Target: DUF4168 domain-containing protein from Pontibacter

Target sequence: MVLLKKGTIAAAFVVASMFAGQAAFAQDTEAPITKEQLEAVEFSDDELSKFIKANTAAVELEKQGREAVVTTIEGTGLTVDRFNELAQANRDKKLDEVAKDDEKKAFGDAVRGVLKLRPENKQKVEKAITDQGLTLEQYNKIHAAFQKDKAVQAKVQLLLQEK

Starting binder: MDYKKMSREELIAKFKNGSFPYNPDEIAEILKSVFGDDNSEEVLEFLKEAYGKEDGKIIFADIYIDAEFYED

Predicted starting complex, target first:
Amino acid sequence: MVLLKKGTIAAAFVVASMFAGQAAFAQDTEAPITKEQLEAVEFSDDELSKFIKANTAAVELEKQGREAVVTTIEGTGLTVDRFNELAQANRDKKLDEVAKDDEKKAFGDAVRGVLKLRPENKQKVEKAITDQGLTLEQYNKIHAAFQKDKAVQAKVQLLLQEK
Amino acid sequence: MDYKKMSREELIAKFKNGSFPYNPDEIAEILKSVFGDDNSEEVLEFLKEAYGKEDGKIIFADIYIDAEFYED
């Protein structure tokens, strides 16, 4: 049985405003953004449209990457909680004291699997961004502004409605 | 950016809003600079607060093992 307990964000479109940090502007727009403020937005409509597409794809890929991590860990018989306990113990050089014999093998298998996923997950996200015609630097700049600048948020919202 | 000078609330807000694209190496570096190597339980609780309970655990799993199996 497949349960949708995970927040499925890809189907929420660019509810990218909803990436974990949706509460970042939990307040409703209290004052209307003026036409002058919208015109002062330092990013073009084209750049913001590319950002929206890139962010939508990247958020979905990041979610899929986290699901792959869980699948990898649980495939060894460990829970994520137990894996994290063993990772902490291993950093403290106490893995042998904390882990049961079968857990040591499972932990090693899980670690190798997770480490293999990291470059793959990172590359998928980075490619999704650059495929839209943004550099990672451009993307990160727009993303940071979107998180804090109400005029940028409003402009993105308008662009989402025109699609 | 000097993350050690940020309050916990500022760090939470930054991670909630600015952790994209997801970059475990960057997250691990920031958290190491703020919490050091010996505060793994504080790091786990921080990640749960910033990203939510379930995602925080998964992110912890992804970033916390890199010290033992350095890939570069």

All structures and effects here are computed, with each effect drawn from a comparison of predicted interfaces and none from measurement.

Step 1 is F20→Y + K57→E + Y64→F. With these substitutions, the binder is predicted to bind worse. Loop residue 20 leaves target H143 and only grazes E62. In helix 4, E57 replaces a salt bridge to target D81 with like charges side by side, a plausible cost, and F64 loses a hydrogen bond to the backbone of target R91. The pose also moves, so no single cause stands out. The starting binder remains the parent sequence.

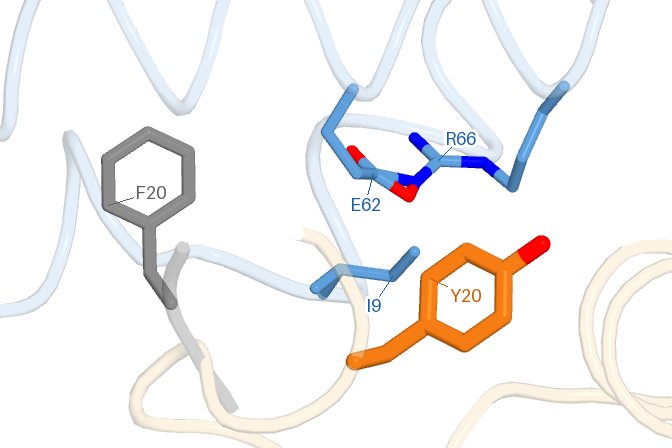
F20→Y near target I9, E62 and R66, with the old binder overlaid on the new pose, the old side chain gray, the new one orange and target residues blue. Here and below, any dashes link polar atoms that lie close in one sampled model; the text counts only contacts that most of the models share.

Step 2 is G18→E + P21→F + D62→Q. Against the parent sequence, the result is a better predicted binder. Q62 in helix 4 trades a salt bridge with target R118 for a backbone hydrogen bond and packing against V69. In the loop, E18 only brushes target S17, and F21 loses the proline's contacts with I129 and Y139. The pose shifts, and binder S19 gains a backbone hydrogen bond to target H143. The credit cannot be divided, and all three substitutions enter the parent sequence.

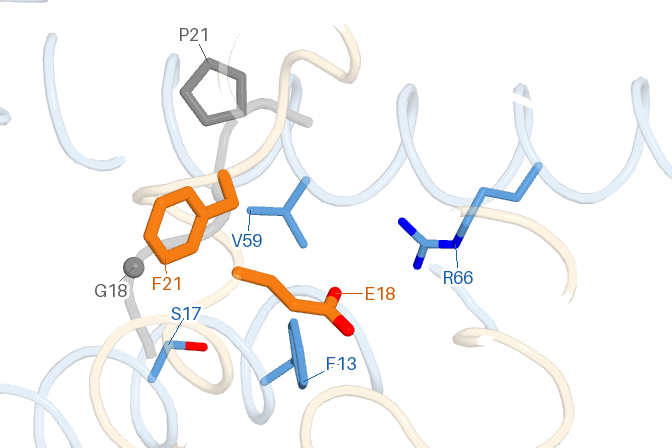
P21→F and G18→E near target F13, S17, V59 and R66, with the old binder overlaid on the new pose.

Step 3 is K14→R + I59→Y + I65→M. Predicted affinity falls below that of the parent sequence. Position 14 has no steady contact either way, and Y59 still lies against target R66. M65 keeps target V111, V114 and L115 but loses F83, so branched isoleucine may fit this hydrophobic patch better, though the substitution is not tested alone. The set is dropped.

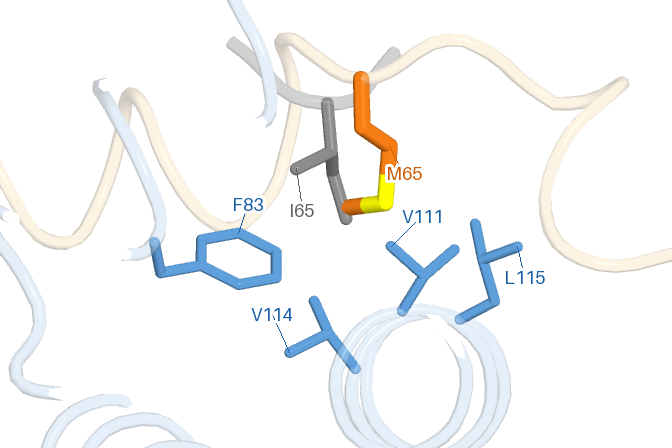
I65→M beside target F83, V111, V114 and L115.

Step 4 is D37→P. For this variant, the computed strength of binding stays about the same. This loop position hydrogen-bonds to target R91 through the backbone, and proline preserves the bond, which suggests that the acidic side chain is dispensable. D37 is kept.

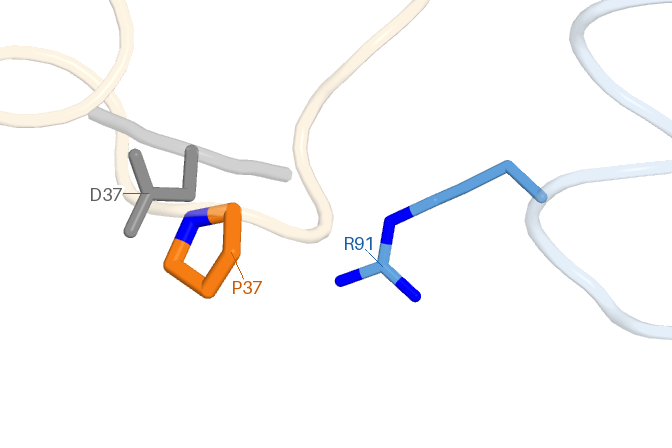
D37→P beside target R91.

Step 5 is I58→V. The binding prediction is improved relative to the parent sequence. Valine, one methylene smaller, sits in helix 4 against the same target residues, R66, V69 and V70. The pose adjusts: binder E18 gains a salt bridge to target K63, F20 reaches Q153, and M1 reaches K148. The smaller side chain may let the binder settle so that distant contacts form. V58 is carried forward.

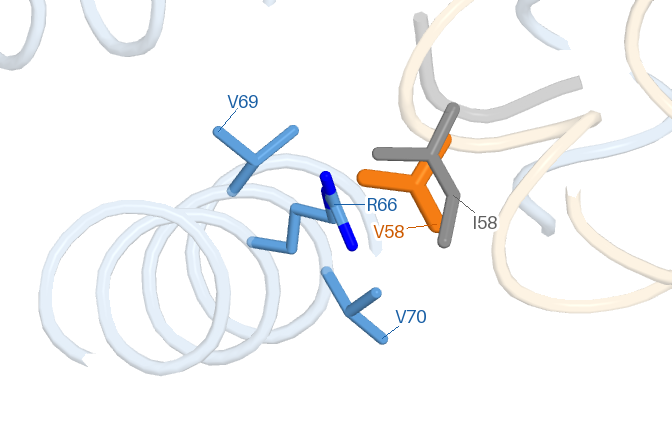
I58→V against target R66, V69 and V70.

Step 6 is N17→Y. Following this substitution, the modelled complex is about equally stable. Where the loop asparagine has no steady partner, tyrosine lies against target M18, A20 and G21 and hydrogen-bonds to the A20 backbone. These added contacts bring no evident benefit, and N17 stays.

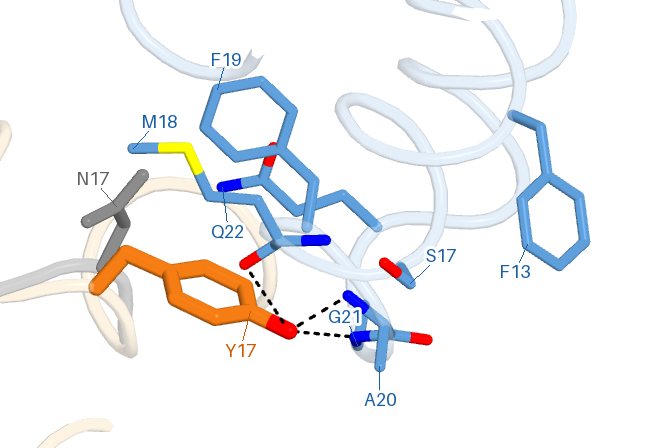
N17→Y near target M18, A20 and G21.

Step 7 is Y22→P + D37→P + E41→D. If these substitutions are made, the binder is expected to bind about equally well. P22 gives up the tyrosine's packing on target A58, V59, E62 and H143 and its hydrogen bond to Y139. P37 only grazes target R91. In the shifted pose, however, binder F21 meets target N55 and H143, and D41 hydrogen-bonds to Q88, which may offset the losses. The parent sequence stands.

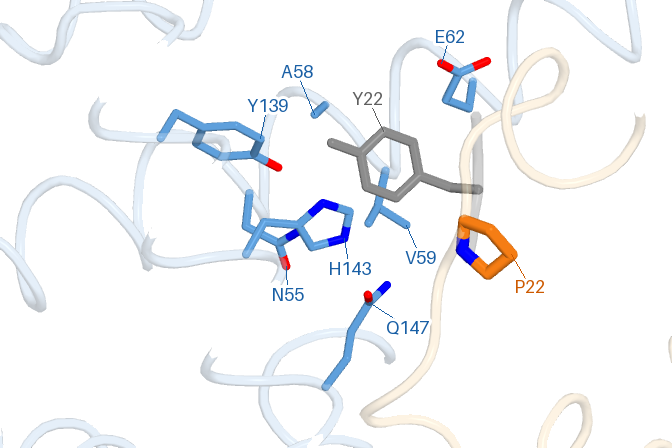
Y22→P near target A58, V59, E62, Y139, H143 and Q147.

Step 8 is E18→M + F21→Y + D25→L. The set is predicted to make a poorer binder than the parent sequence. Y21 moves from target Q147 to a broad site including E62, R118 and K122, with hydrogen bonds to G65 and N121. Meanwhile, M18 loses the salt bridge to target K63, and L25 in helix 2 loses the one to R118. The new site apparently does not repay the lost charge pairs and loop contacts, and nothing is kept.

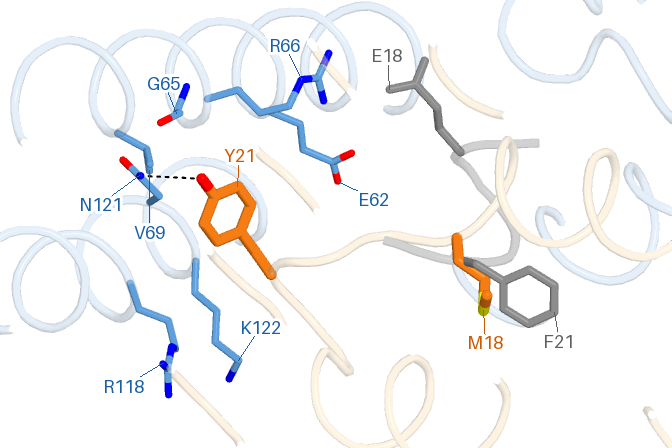
F21→Y and E18→M near target E62, G65, R118, N121 and K122, with the old binder overlaid on the new pose.

Step 9 is E18→Y + F20→Y + D37→N. Predicted affinity is roughly retained. Y20 leaves target H143, F146, Q147 and Q153 for a backbone hydrogen bond to E62, and N37 lets go of R91. Y18 loses the salt bridge to target K63 but settles against H143 and Q147, perhaps standing in for the displaced F20 ring. The parent sequence is unchanged.

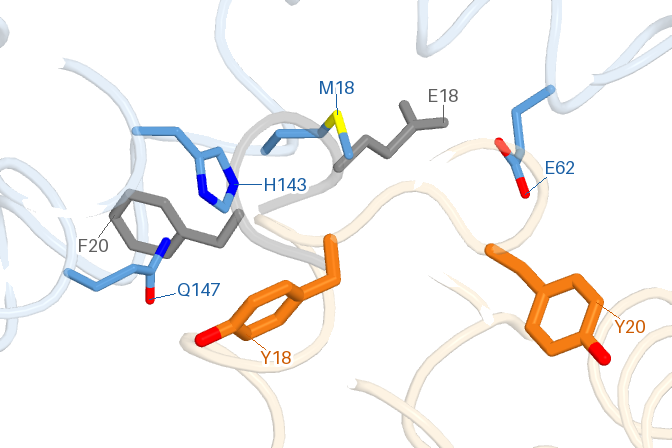
F20→Y and E18→Y near target M18, E62, H143 and Q147, with the old binder overlaid on the new pose.

Step 10 is L44→F. The computed strength of binding shrinks sharply. Leucine in helix 3 only skims target N84 and Q88, and phenylalanine skims N84. The contacts do not explain so large a loss, although a bulkier ring could disturb the binder's own packing. L44 stays.

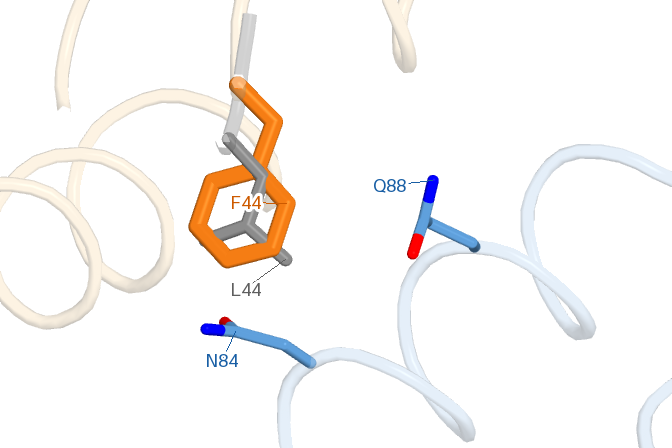
L44→F near target N84 and Q88.

Step 11 is E18→F + S19→N + F20→L. Binding is predicted to weaken relative to the parent sequence. F18 loses the salt bridge to target K63. N19 hydrogen-bonds to target H143 but lacks the serine's contacts with N55 and F146, and L20 finds no steady partner. The loop appears to lose most of its hold, so the set is discarded.

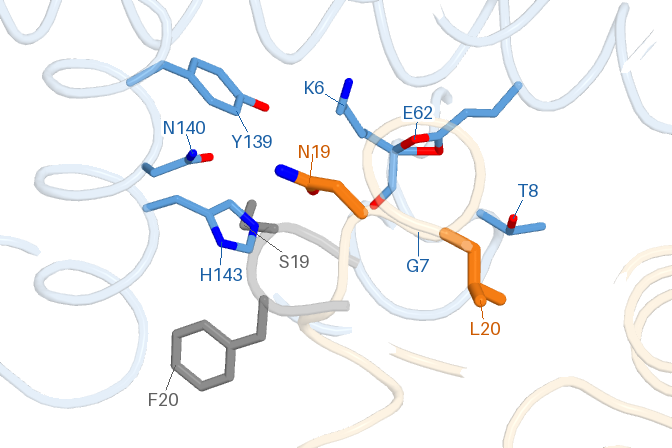
F20→L and S19→N near target E62, Y139, N140 and H143, with the old binder overlaid on the new pose.

Step 12 is S40→L. The modelled complex becomes more stable. Serine in helix 3 hydrogen-bonds to target Q88, whereas leucine packs against Q88 and R91, whose long side chains offer nonpolar surface below their polar tips. Binder Y64 also leaves target R91, gaining packing on F83 and F107 and a hydrogen bond to N90. Both changes may contribute, and L40 joins the parent sequence.

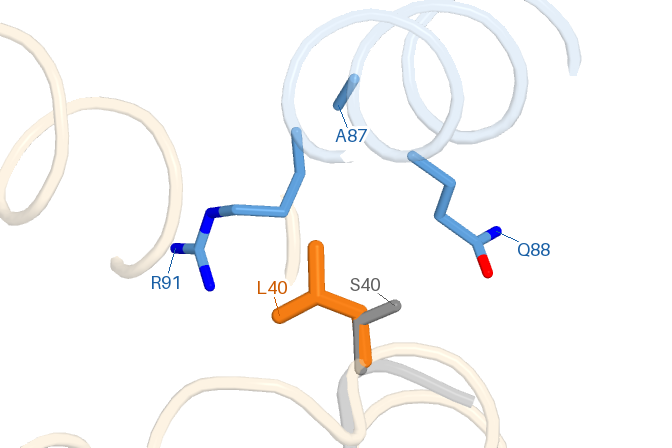
S40→L beside target A87, Q88 and R91.

Step 13 is M1→W + D37→R + K57→D. With this set, the binder is expected to bind far worse. W1 rests on target K148, but R37 puts a positive charge beside target R91. D57 puts a negative one beside target D81, losing the salt bridge and the packing on V80 and D81. Repulsion at these sites is a likely cause, though their shares are unknown. The set is dropped.

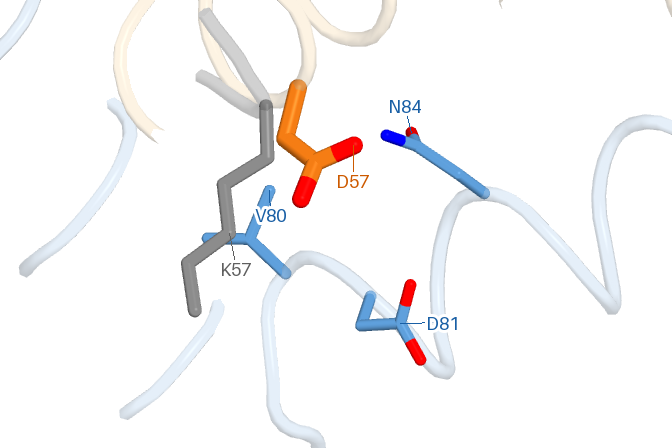
K57→D beside target V80, D81 and N84.

Step 14 is N17→S + Y22→N + F60→Y. Against the parent sequence, this is a much poorer predicted binder. S17 and N22 have no steady contacts, leaving the tyrosine's site around target V59 and H143 unfilled by residue 22. Y60 in helix 4 still packs on target N84. As the pose moves, binder E18 loses its salt bridges to target K63 and R66. Any of the substitutions could contribute, and none is kept.

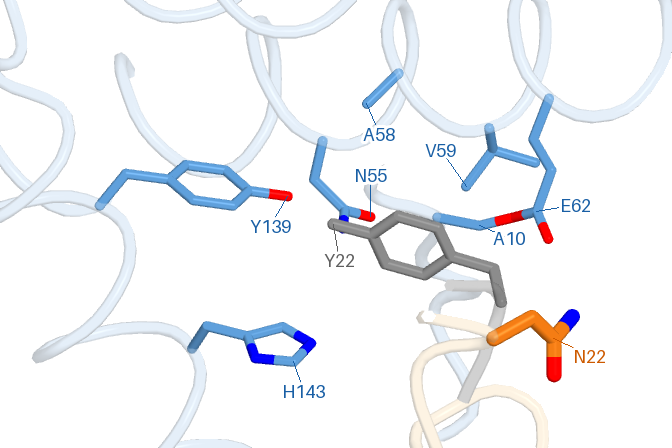
Y22→N near target A58, V59, E62, Y139 and H143.

Step 15 is F60→L. Predicted affinity is greatly diminished. Leucine still touches target N84, but the pose shifts, the E18 salt bridges break, and binder S19 loses its backbone hydrogen bond to target N55. The local contact does not account for this; the phenyl ring may help hold helix 4 in position. F60 is retained.

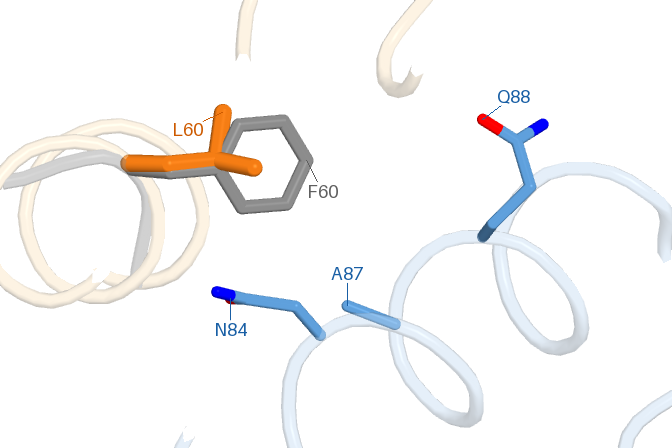
F60→L near target N84, A87 and Q88.

Step 16 is E18→A. Here the computed strength of binding declines. Alanine cannot pair with target K63 and R66, and neighboring binder S19 loses its hydrogen bonds to target N55 and H143. Glutamate seems to help anchor the loop, although step 9 shows that a rearranged loop can manage without it. E18 stays.

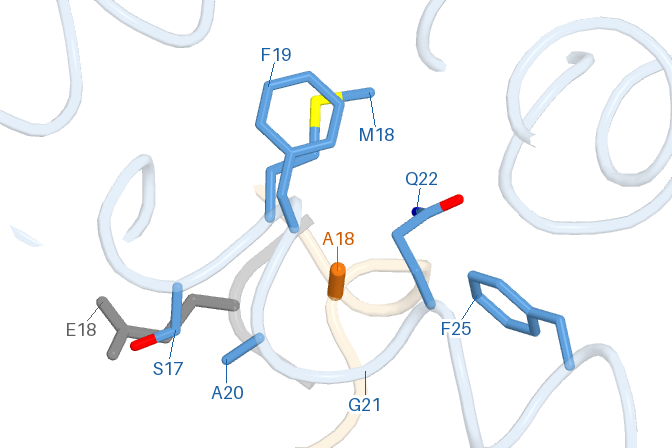
E18→A near target S17 and M18, with the old binder overlaid on the new pose.

Step 17 is Y22→G. The prediction is for weaker binding than with the parent sequence. Glycine makes a backbone hydrogen bond to target H143 but has no side chain to cover A58, V59 and E62 or reach Y139. Lost packing and added flexibility may both matter, since rigid proline is tolerated alongside other substitutions in step 7. Y22 stays.

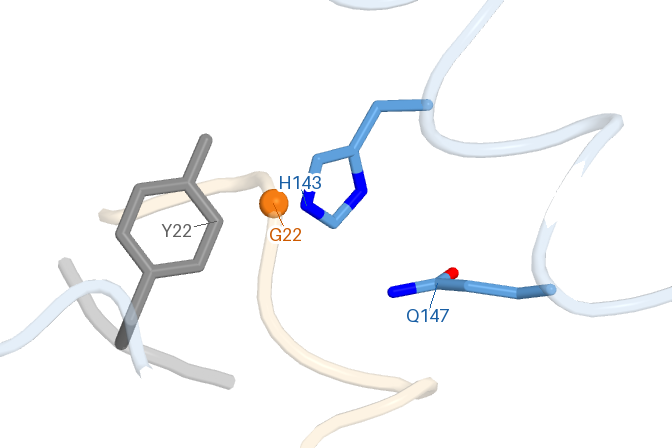
Y22→G near target H143 and Q147, with the old binder overlaid on the new pose.

Step 18 is K14→E + N17→S + D55→A. Following these substitutions, the modelled complex is less stable. Positions 14 and 17 give up only glancing contacts, while A55 in helix 4 loses a salt bridge to target R66. Binder E18 also loses its pairing with target K63 and R66. Leaving these basic residues without their partners may explain the decline, and the set is discarded.

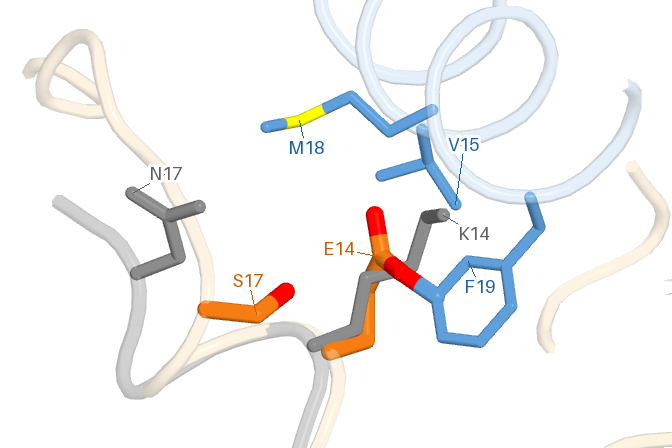
N17→S and K14→E near target V15, M18 and F19, with the old binder overlaid on the new pose.

Step 19 is Y22→K + P24→N + K57→M. If these are made, the binder is predicted to bind worse. K22 leaves the tyrosine's site for target V125, I129 and N140, and N24 only brushes R118. M57 avoids a like-charge clash and still touches target D81, but cannot form a salt bridge with it. The losses at positions 22 and 57 are both plausible causes, and the parent sequence stands.

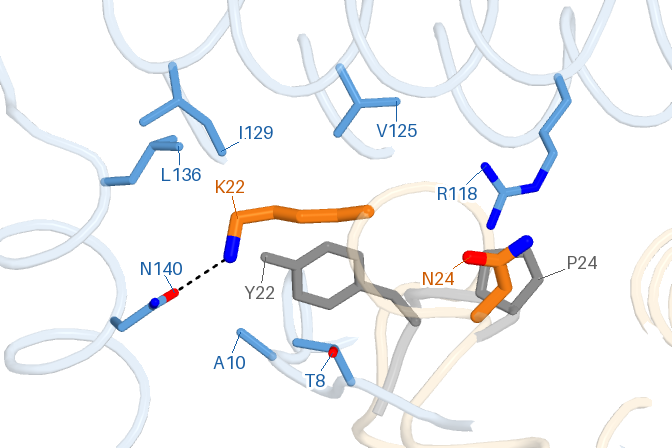
Y22→K and P24→N near target R118, V125, I129 and N140, with the old binder overlaid on the new pose.

The best design is the one from step 12, carrying G18→E + P21→F + S40→L + I58→V + D62→Q. It has a confidently modelled interface and is predicted to bind far better than the starting binder.

Final binder: MDYKKMSREELIAKFKNESFFYNPDEIAEILKSVFGDDNLEEVLEFLKEAYGKEDGKVIFAQIYIDAEFYED

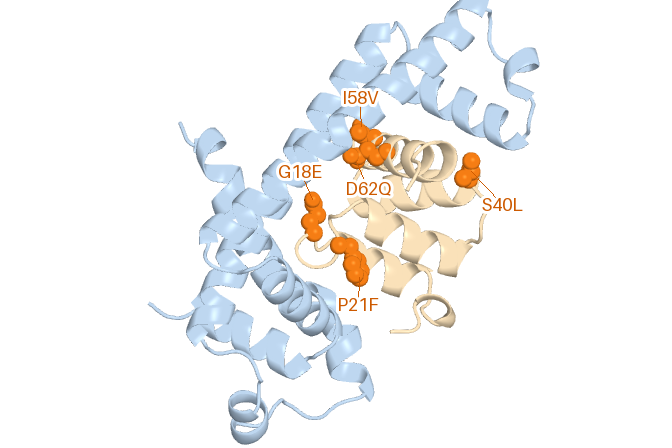
The whole final complex, with the target pale blue, the binder pale orange and side chains that differ from the start as orange spheres.

Against this target, the predictions favor a helix 4 with well-fitted hydrophobic side chains: a small valine at 58 against target V69 and V70, phenylalanine at 60 against N84, Y64 against F83 and F107, and I65 against F83, V111, V114 and L115. In helix 3, they favor leucine at 40, across target Q88 and R91, and leucine over phenylalanine at 44.

They also favor complementary charges around this core: binder K57 for target D81, E18 for K63 and R66, D55 for R66, and D25 for R118. Of these, only E18 is tested alone. The loop adds hydrogen bonds from S19 to target N55 and H143, an aromatic F20 near F146 and Q147, and an aromatic Y22 near V59 and Y139, though some rearranged loops do about as well.

Positions 17 and 37 tolerate some change. The predictions argue against an acid facing target D81, a base at 37 facing R91, replacing binder F60, and stripping the side chains from E18 or Y22 without compensation.